Interviewer: The target is a LuxR family transcriptional regulator from Edwardsiella.

Target sequence: MLDFIGIPKFYAVSLRRLIEDLSHEYQRSFNITFIDKDFAYTRCLCMLSDESTMLYIGKKYQHDESSKYIYYNDPLDDVKGKIIAQYSITQNTSICKYCIMMESLSSIEKRLLCYIKSDYSIHAIAKQFSLNRKTIYSMKSNIFQKLKFKNKIAYYNWINQVKLAPKKIVIPTLASRAQTSRRGG

Starting minibinder sequence: MFLVERFMAWAKEKGINLDDYQEQFIEGMANFAKLGFSDEEKIEMLKEIFESQGIDMKILEDFLNS

This is the structural model for those sequences.
Amino acid sequence: MLDFIGIPKFYAVSLRRLIEDLSHEYQRSFNITFIDKDFAYTRCLCMLSDESTMLYIGKKYQHDESSKYIYYNDPLDDVKGKIIAQYSITQNTSICKYCIMMESLSSIEKRLLCYIKSDYSIHAIAKQFSLNRKTIYSMKSNIFQKLKFKNKIAYYNWINQVKLAPKKIVIPTLASRAQTSRRGG
Amino acid sequence: MFLVERFMAWAKEKGINLDDYQEQFIEGMANFAKLGFSDEEKIEMLKEIFESQGIDMKILEDFLNS
Repeated sequence: MLDFIGIPKFYAVSLRRLIEDLSHEYQRSFNITFIDKDFAYTRCLCMLSDESTMLYIGKKYQHDESSKYIYYNDPLDDVKGKIIAQYSITQNTSICKYCIMMESLSSIEKRLLCYIKSDYSIHAIAKQFSLNRKTIYSMKSNIFQKLKFKNKIAYYNWINQVKLAPKKIVIPTLASRAQTSRRGG
Repeated sequence: MFLVERFMAWAKEKGINLDDYQEQFIEGMANFAKLGFSDEEKIEMLKEIFESQGIDMKILEDFLNS
């Protein structure tokens, strides 16, 4: 079974044909989910089955390690070798890269991140949180450090693409407690 | 001569400017051409790259008419 997430259709078609060739060559089936490496950090993918090997594909930058990811411009033989090498290793896929990254943030930091995503000024955020601006600056700096972005440009690109759960969620205060207390019925 | 390599050479001659990400997709498609895709399939893949990357489809049409 093959799944593709954030992978362009032309590349997915090519990978399907490549996997058909590899399945014949190695006399085995493959169960792989191919994911664009940048897309993997923009939303929760935990709803995907952990019964497949997750392989990441992305753009190659100057200093990228040649063996860590499949790159869109890799020669065919390199793609084959990386698939075989990665598929021979047992993968722990209990939690996705987005969720691991978000677990590093406190609840108030996740809430602050939603306001940053919505383009609120530091002054407006300080009013909403009933905190001074220096505290908001400190929290914003802590978020940036915890997310481990290389620079501000990478962080802003991620912010523009990320899908944060609170964007559509009713805050689970009174409603959550009411539902929990109604188990008797 | 491979279709994708002809496109890249033609685009360079015409001064058409593709960004690094667009070039990596097209280069990747050229690498996969060894899997026996027809020229018609390769053209459809180029169309998809152009649509997904926001590249003017006129560029591809001009190449195909050259």

Every structure and outcome here comes from computation rather than measurement.

What happens on changing binder glutamine 24 to methionine?

Designer: The candidate ranks far better and becomes the parent sequence. Gln24 lies against target Lys59 and Asn73 and hydrogen-bonds to the Lys60 backbone. Methionine gives up that bond but adds target Tyr72 to its neighbors, suggesting that a flexible nonpolar chain suits this spot. Elsewhere, the backbone of binder Gly36 gains a hydrogen bond to target Arg17.

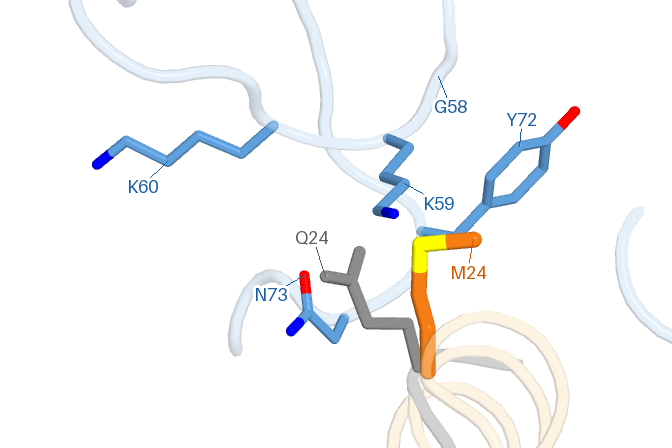
Glutamine 24 to methionine, with the old side chain gray, the new one orange, and target Gly58, Lys59, Lys60, Tyr72 and Asn73 blue. These views use one predicted model apiece and draw its polar contacts as dashes; the description keeps to bonds found in a majority of the models.

Interviewer: What about binder phenylalanine 25 to tryptophan?

Designer: That is expected to hurt. Both rings touch target Pro8, Phe10 and Tyr72, and binder Tyr21 now reaches target Tyr61. However, binder Asp20 loses its salt bridge to target Lys59, and binder Met29 leaves target Phe10. The larger ring may unsettle its neighbors.

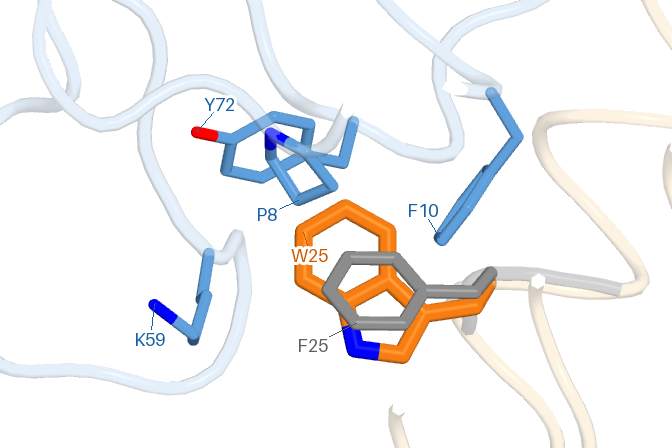
Phenylalanine 25 to tryptophan, with target Pro8, Phe10, Lys59 and Tyr72.

Interviewer: And binder tyrosine 21 to phenylalanine?

Designer: It ranks worse. Without its hydroxyl, the ring still rests on target Lys59 and also meets Tyr61, but the salt bridge from binder Asp20 to Lys59 disappears, which may account for the decline.

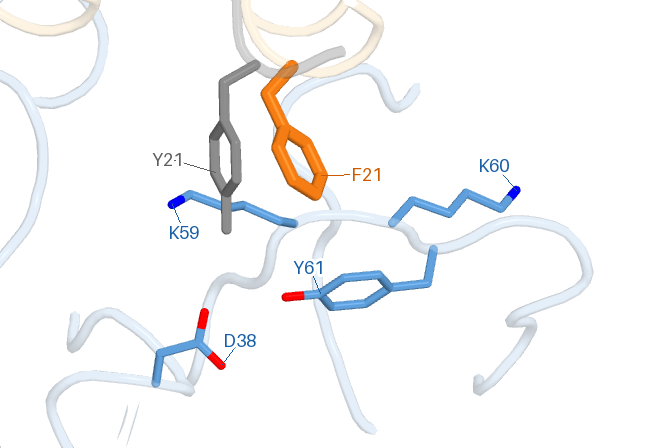
Tyrosine 21 to phenylalanine, with target Asp38, Lys59, Lys60 and Tyr61.

Interviewer: How does binder leucine 35 to tyrosine fare?

Designer: It is strongly disfavored by the calculation. Tyrosine keeps leucine's contacts with target Arg17, Leu18 and Leu76 and adds hydrogen bonds to Asp21 and, through its own backbone, Arg17. Yet binder Gly36 loses its bond to Arg17, and binder Lys34 comes near the similarly charged target Lys80. Accommodating the ring may cost more than the new bonds return.

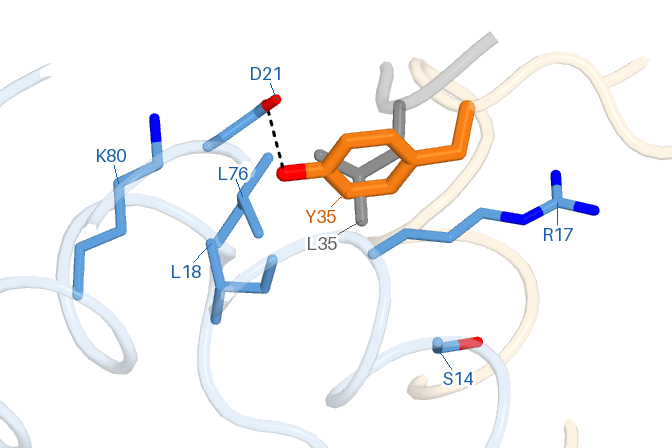
Leucine 35 to tyrosine, with target Arg17, Leu18, Asp21, Leu76 and Lys80.

Interviewer: What about binder leucine 35 to aspartate?

Designer: This is predicted to diminish binding. Aspartate only grazes target Arg17 and leaves both target leucines. Binder Phe32 also loses target Val79, and binder Phe37 loses target Val13 and Ser14. A short, charged side chain seems a poor match for this largely nonpolar patch.

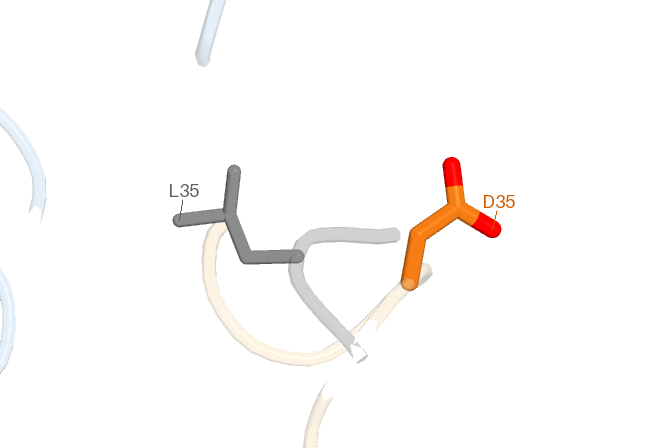
Leucine 35 to aspartate, with the old binder laid onto the new pose and no target residue near enough to draw.

Interviewer: And binder leucine 35 to lysine?

Designer: It ranks worse, so Leu35 stays. Lysine finds no lasting partner, and binder Asn31, Phe32 and Gly36 lose their links to target Pro75, Val79 and Arg17, respectively. Together, the three replacements suggest a preference for a medium-sized nonpolar side chain.

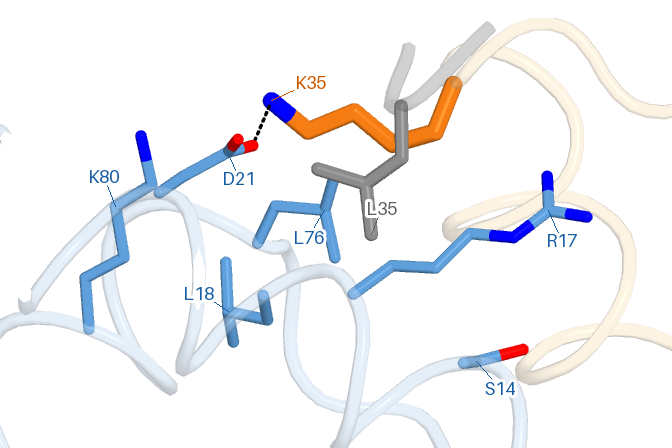
Leucine 35 to lysine, with target Arg17, Leu18, Asp21 and Leu76.

Interviewer: What does binder isoleucine 49 to leucine do?

Designer: The ranking is about the same, and Ile49 stays. Either isomer offers a similar nonpolar surface to target Phe10. A new hydrogen bond from binder Glu27 to target Asn73 brings no evident advantage.

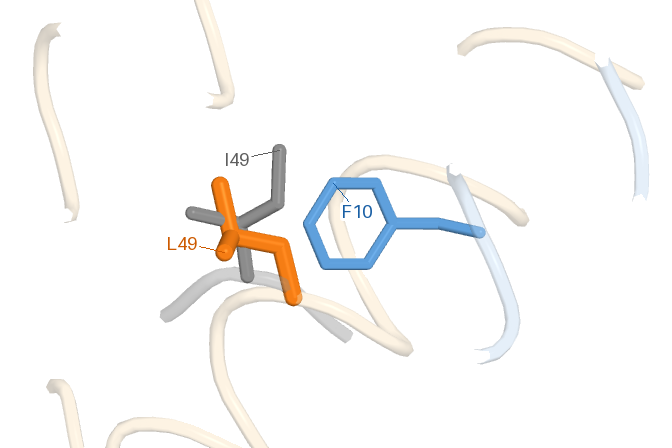
Isoleucine 49 to leucine, with target Phe10.

Interviewer: How about binder phenylalanine 25 to glycine?

Designer: That ranks far worse. The binder cannot be placed reliably, so its new contacts are unknown. Glycine removes the ring that meets target Pro8, Phe10 and Tyr72, and its flexibility may also weaken the binder's second helix.

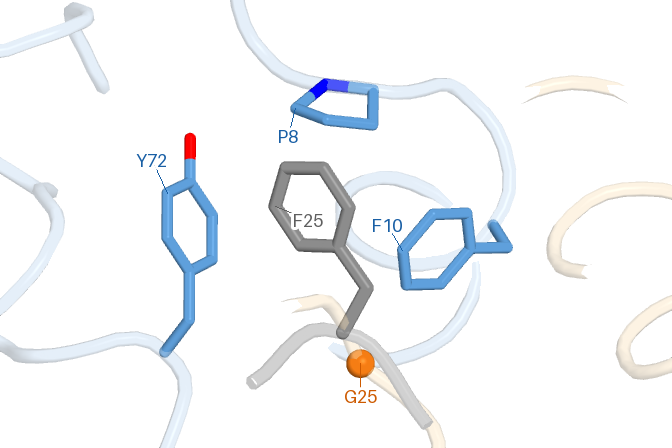
Phenylalanine 25 to glycine, with target Pro8, Phe10 and Tyr72.

Interviewer: And phenylalanine 37 to aspartate, in a binder loop?

Designer: It is expected to hurt greatly. Phe37 covers target Val13, Ser14 and Arg17, whereas this candidate has no dependable modelled binding arrangement. Losing that broad nonpolar cover is a plausible cause.

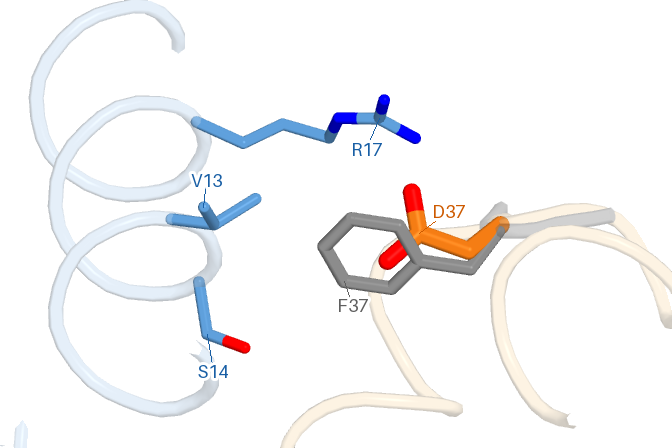
Phenylalanine 37 to aspartate, laid onto the earlier design's pose, with target Val13, Ser14 and Arg17.

Interviewer: What comes of binder phenylalanine 32 to methionine?

Designer: The change is favored by the calculation and enters the parent sequence. Phe32 touches target Tyr11, Ser14, Leu15, Leu18, Leu76 and Val79. Methionine keeps only Tyr11, Ser14 and Val79, while binder Leu35 gains target Ser14. A flexible chain may fit more comfortably than a rigid ring, though the contacts alone do not explain the gain.

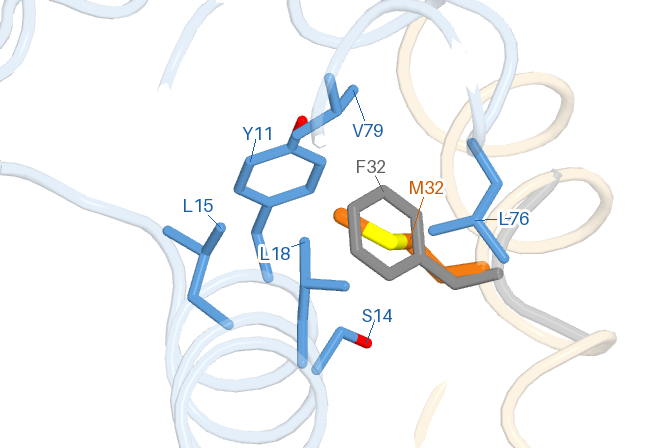
Phenylalanine 32 to methionine, with target Tyr11, Ser14, Leu15, Leu18, Leu76 and Val79.

Interviewer: On that parent sequence, what about binder methionine 24 to glutamine?

Designer: The reversal ranks worse, so Met24 remains. Glutamine recovers the hydrogen bond to the target Lys60 backbone but loses Tyr72. Again, contact with that ring appears to be worth more than the polar bond.

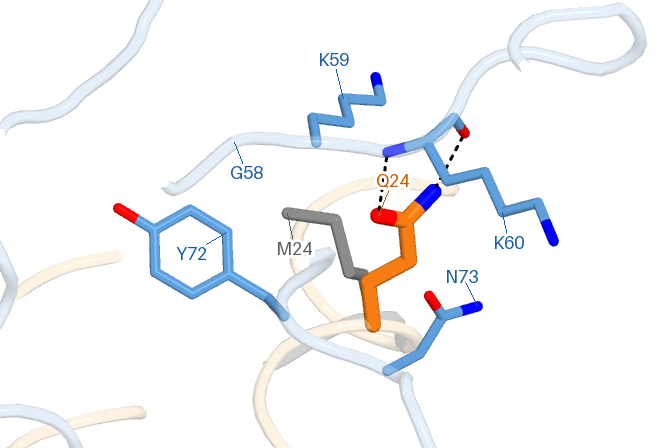
Methionine 24 to glutamine, with target Lys59, Lys60, Tyr72 and Asn73.

Interviewer: And binder methionine 29 to leucine?

Designer: It is predicted to boost binding and is carried forward. Both residues lie against target Phe10. Meanwhile, binder Met32 gains target Leu76, and binder Phe37 loses target Val13. The less flexible leucine may give Phe10 a firmer surface, but the contacts leave the reason open.

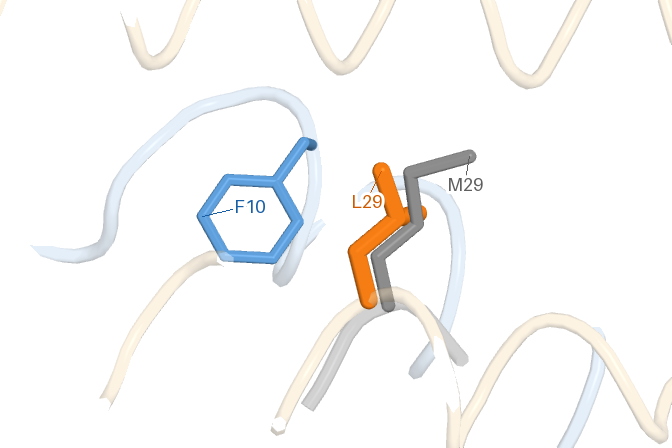
Methionine 29 to leucine, with target Phe10.

Interviewer: How does binder phenylalanine 25 to tyrosine compare?

Designer: It ranks about level, and Phe25 stays. Tyrosine preserves the contacts with target Pro8, Phe10 and Tyr72, although binder Asp20 no longer rests on target Lys59. Given the tryptophan and glycine results, a single aromatic ring seems to fit best.

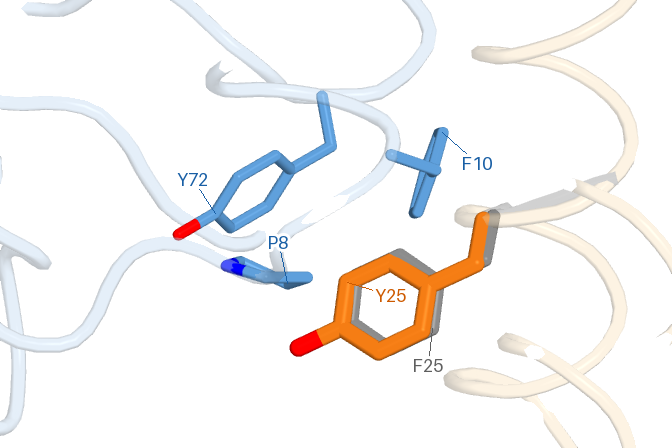
Phenylalanine 25 to tyrosine, with target Pro8, Phe10 and Tyr72.

Interviewer: What does binder phenylalanine 37 to aspartate do in the current parent sequence?

Designer: It is disfavored by the calculation. This time aspartate forms a salt bridge with target Arg17, but the ring's packing against Ser14 and Arg17 is gone, and binder Leu35 also loses Arg17. The charge pair apparently cannot replace that packing.

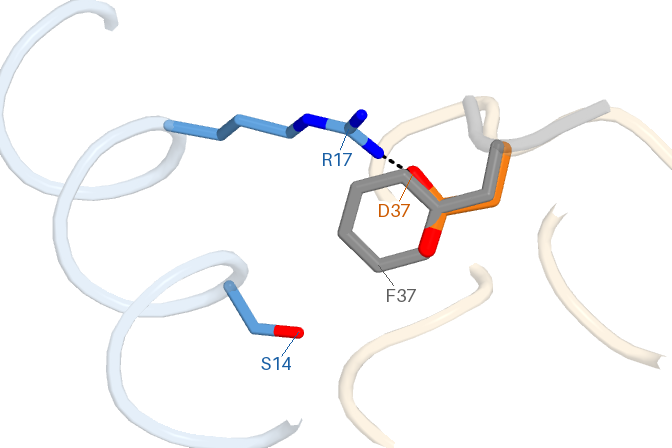
Phenylalanine 37 to aspartate, with target Ser14 and Arg17.

Interviewer: And binder methionine 45 to phenylalanine?

Designer: That is predicted to diminish binding sharply. Met45 reaches target Phe10 and Val13 from the third helix. With phenylalanine the modelled complex is too uncertain to read, so crowding by the rigid ring is only a possible explanation.

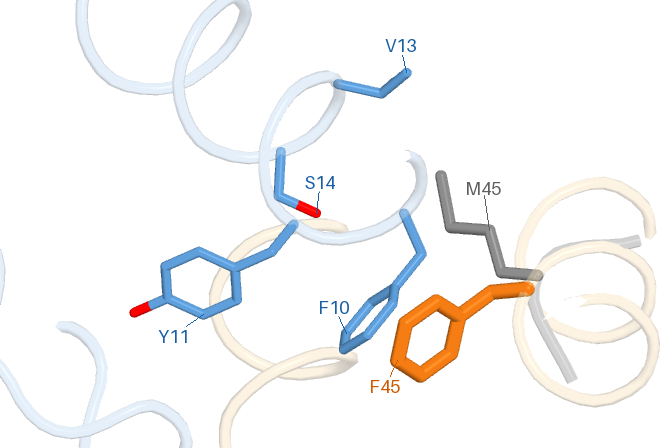
Methionine 45 to phenylalanine, laid onto the earlier design's pose, with target Phe10, Tyr11, Val13 and Ser14.

Interviewer: What about binder glutamate 40 to aspartate?

Designer: The ranking is essentially unchanged, and Glu40 stays. Neither residue makes a lasting target contact from this third-helix position, and the charge is preserved, which probably explains the indifference.

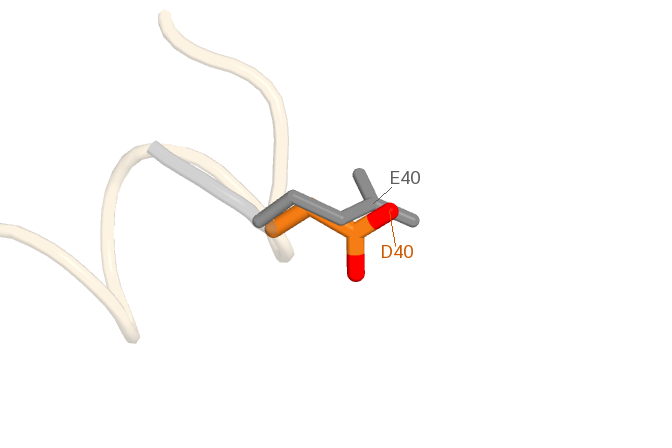
Glutamate 40 to aspartate, with no target residue near enough to draw.

Interviewer: Which candidate is best overall?

Designer: The one combining glutamine 24 to methionine, phenylalanine 32 to methionine and methionine 29 to leucine. It ranks far better than the start, and its interface is predicted with confidence.

Its sequence: MFLVERFMAWAKEKGINLDDYQEMFIEGLANMAKLGFSDEEKIEMLKEIFESQGIDMKILEDFLNS

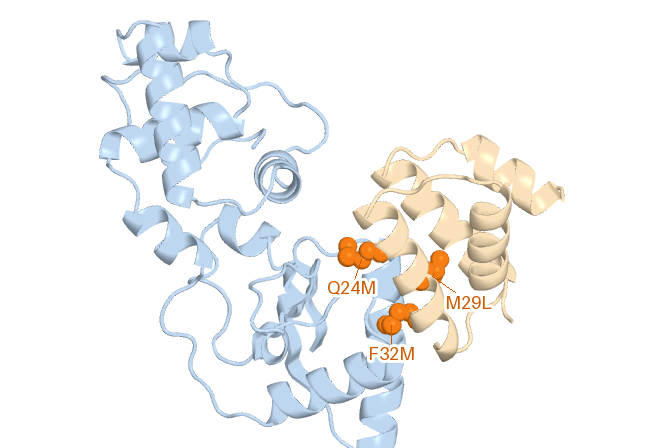
The whole final complex, with the target pale blue, the binder pale orange, and the changed side chains Met24, Leu29 and Met32 as orange spheres.

Interviewer: So what does this target want from a binder?

Designer: The predictions favor a closely fitted nonpolar face. On the binder's second helix, that means methionine at 24 against target Tyr72, phenylalanine or tyrosine at 25 against Pro8, Phe10 and Tyr72, and leucine at 29 against Phe10. It continues with methionine at 32 near target Tyr11 and Ser14, and leucine at 35 against Arg17, Leu18 and Leu76. Beyond that helix, they favor binder Phe37 over target Ser14 and Arg17, with binder Met45 and either isoleucine or leucine at 49 meeting target Phe10.

Polar contacts border this face in the best model. Binder Tyr21, preferred over phenylalanine, hydrogen-bonds to target Asp38 and Tyr61. Binder Asn31 and Glu48 bond to the target backbone, and binder Glu41 pairs with target Arg17, although no candidate tests those three.

The predictions disfavor larger rings at 25, aromatic replacements at 35 and 45, glycine at 25, and charges in place of Leu35 or Phe37. Here, a new hydrogen bond or salt bridge is not expected to make up for lost nonpolar fit.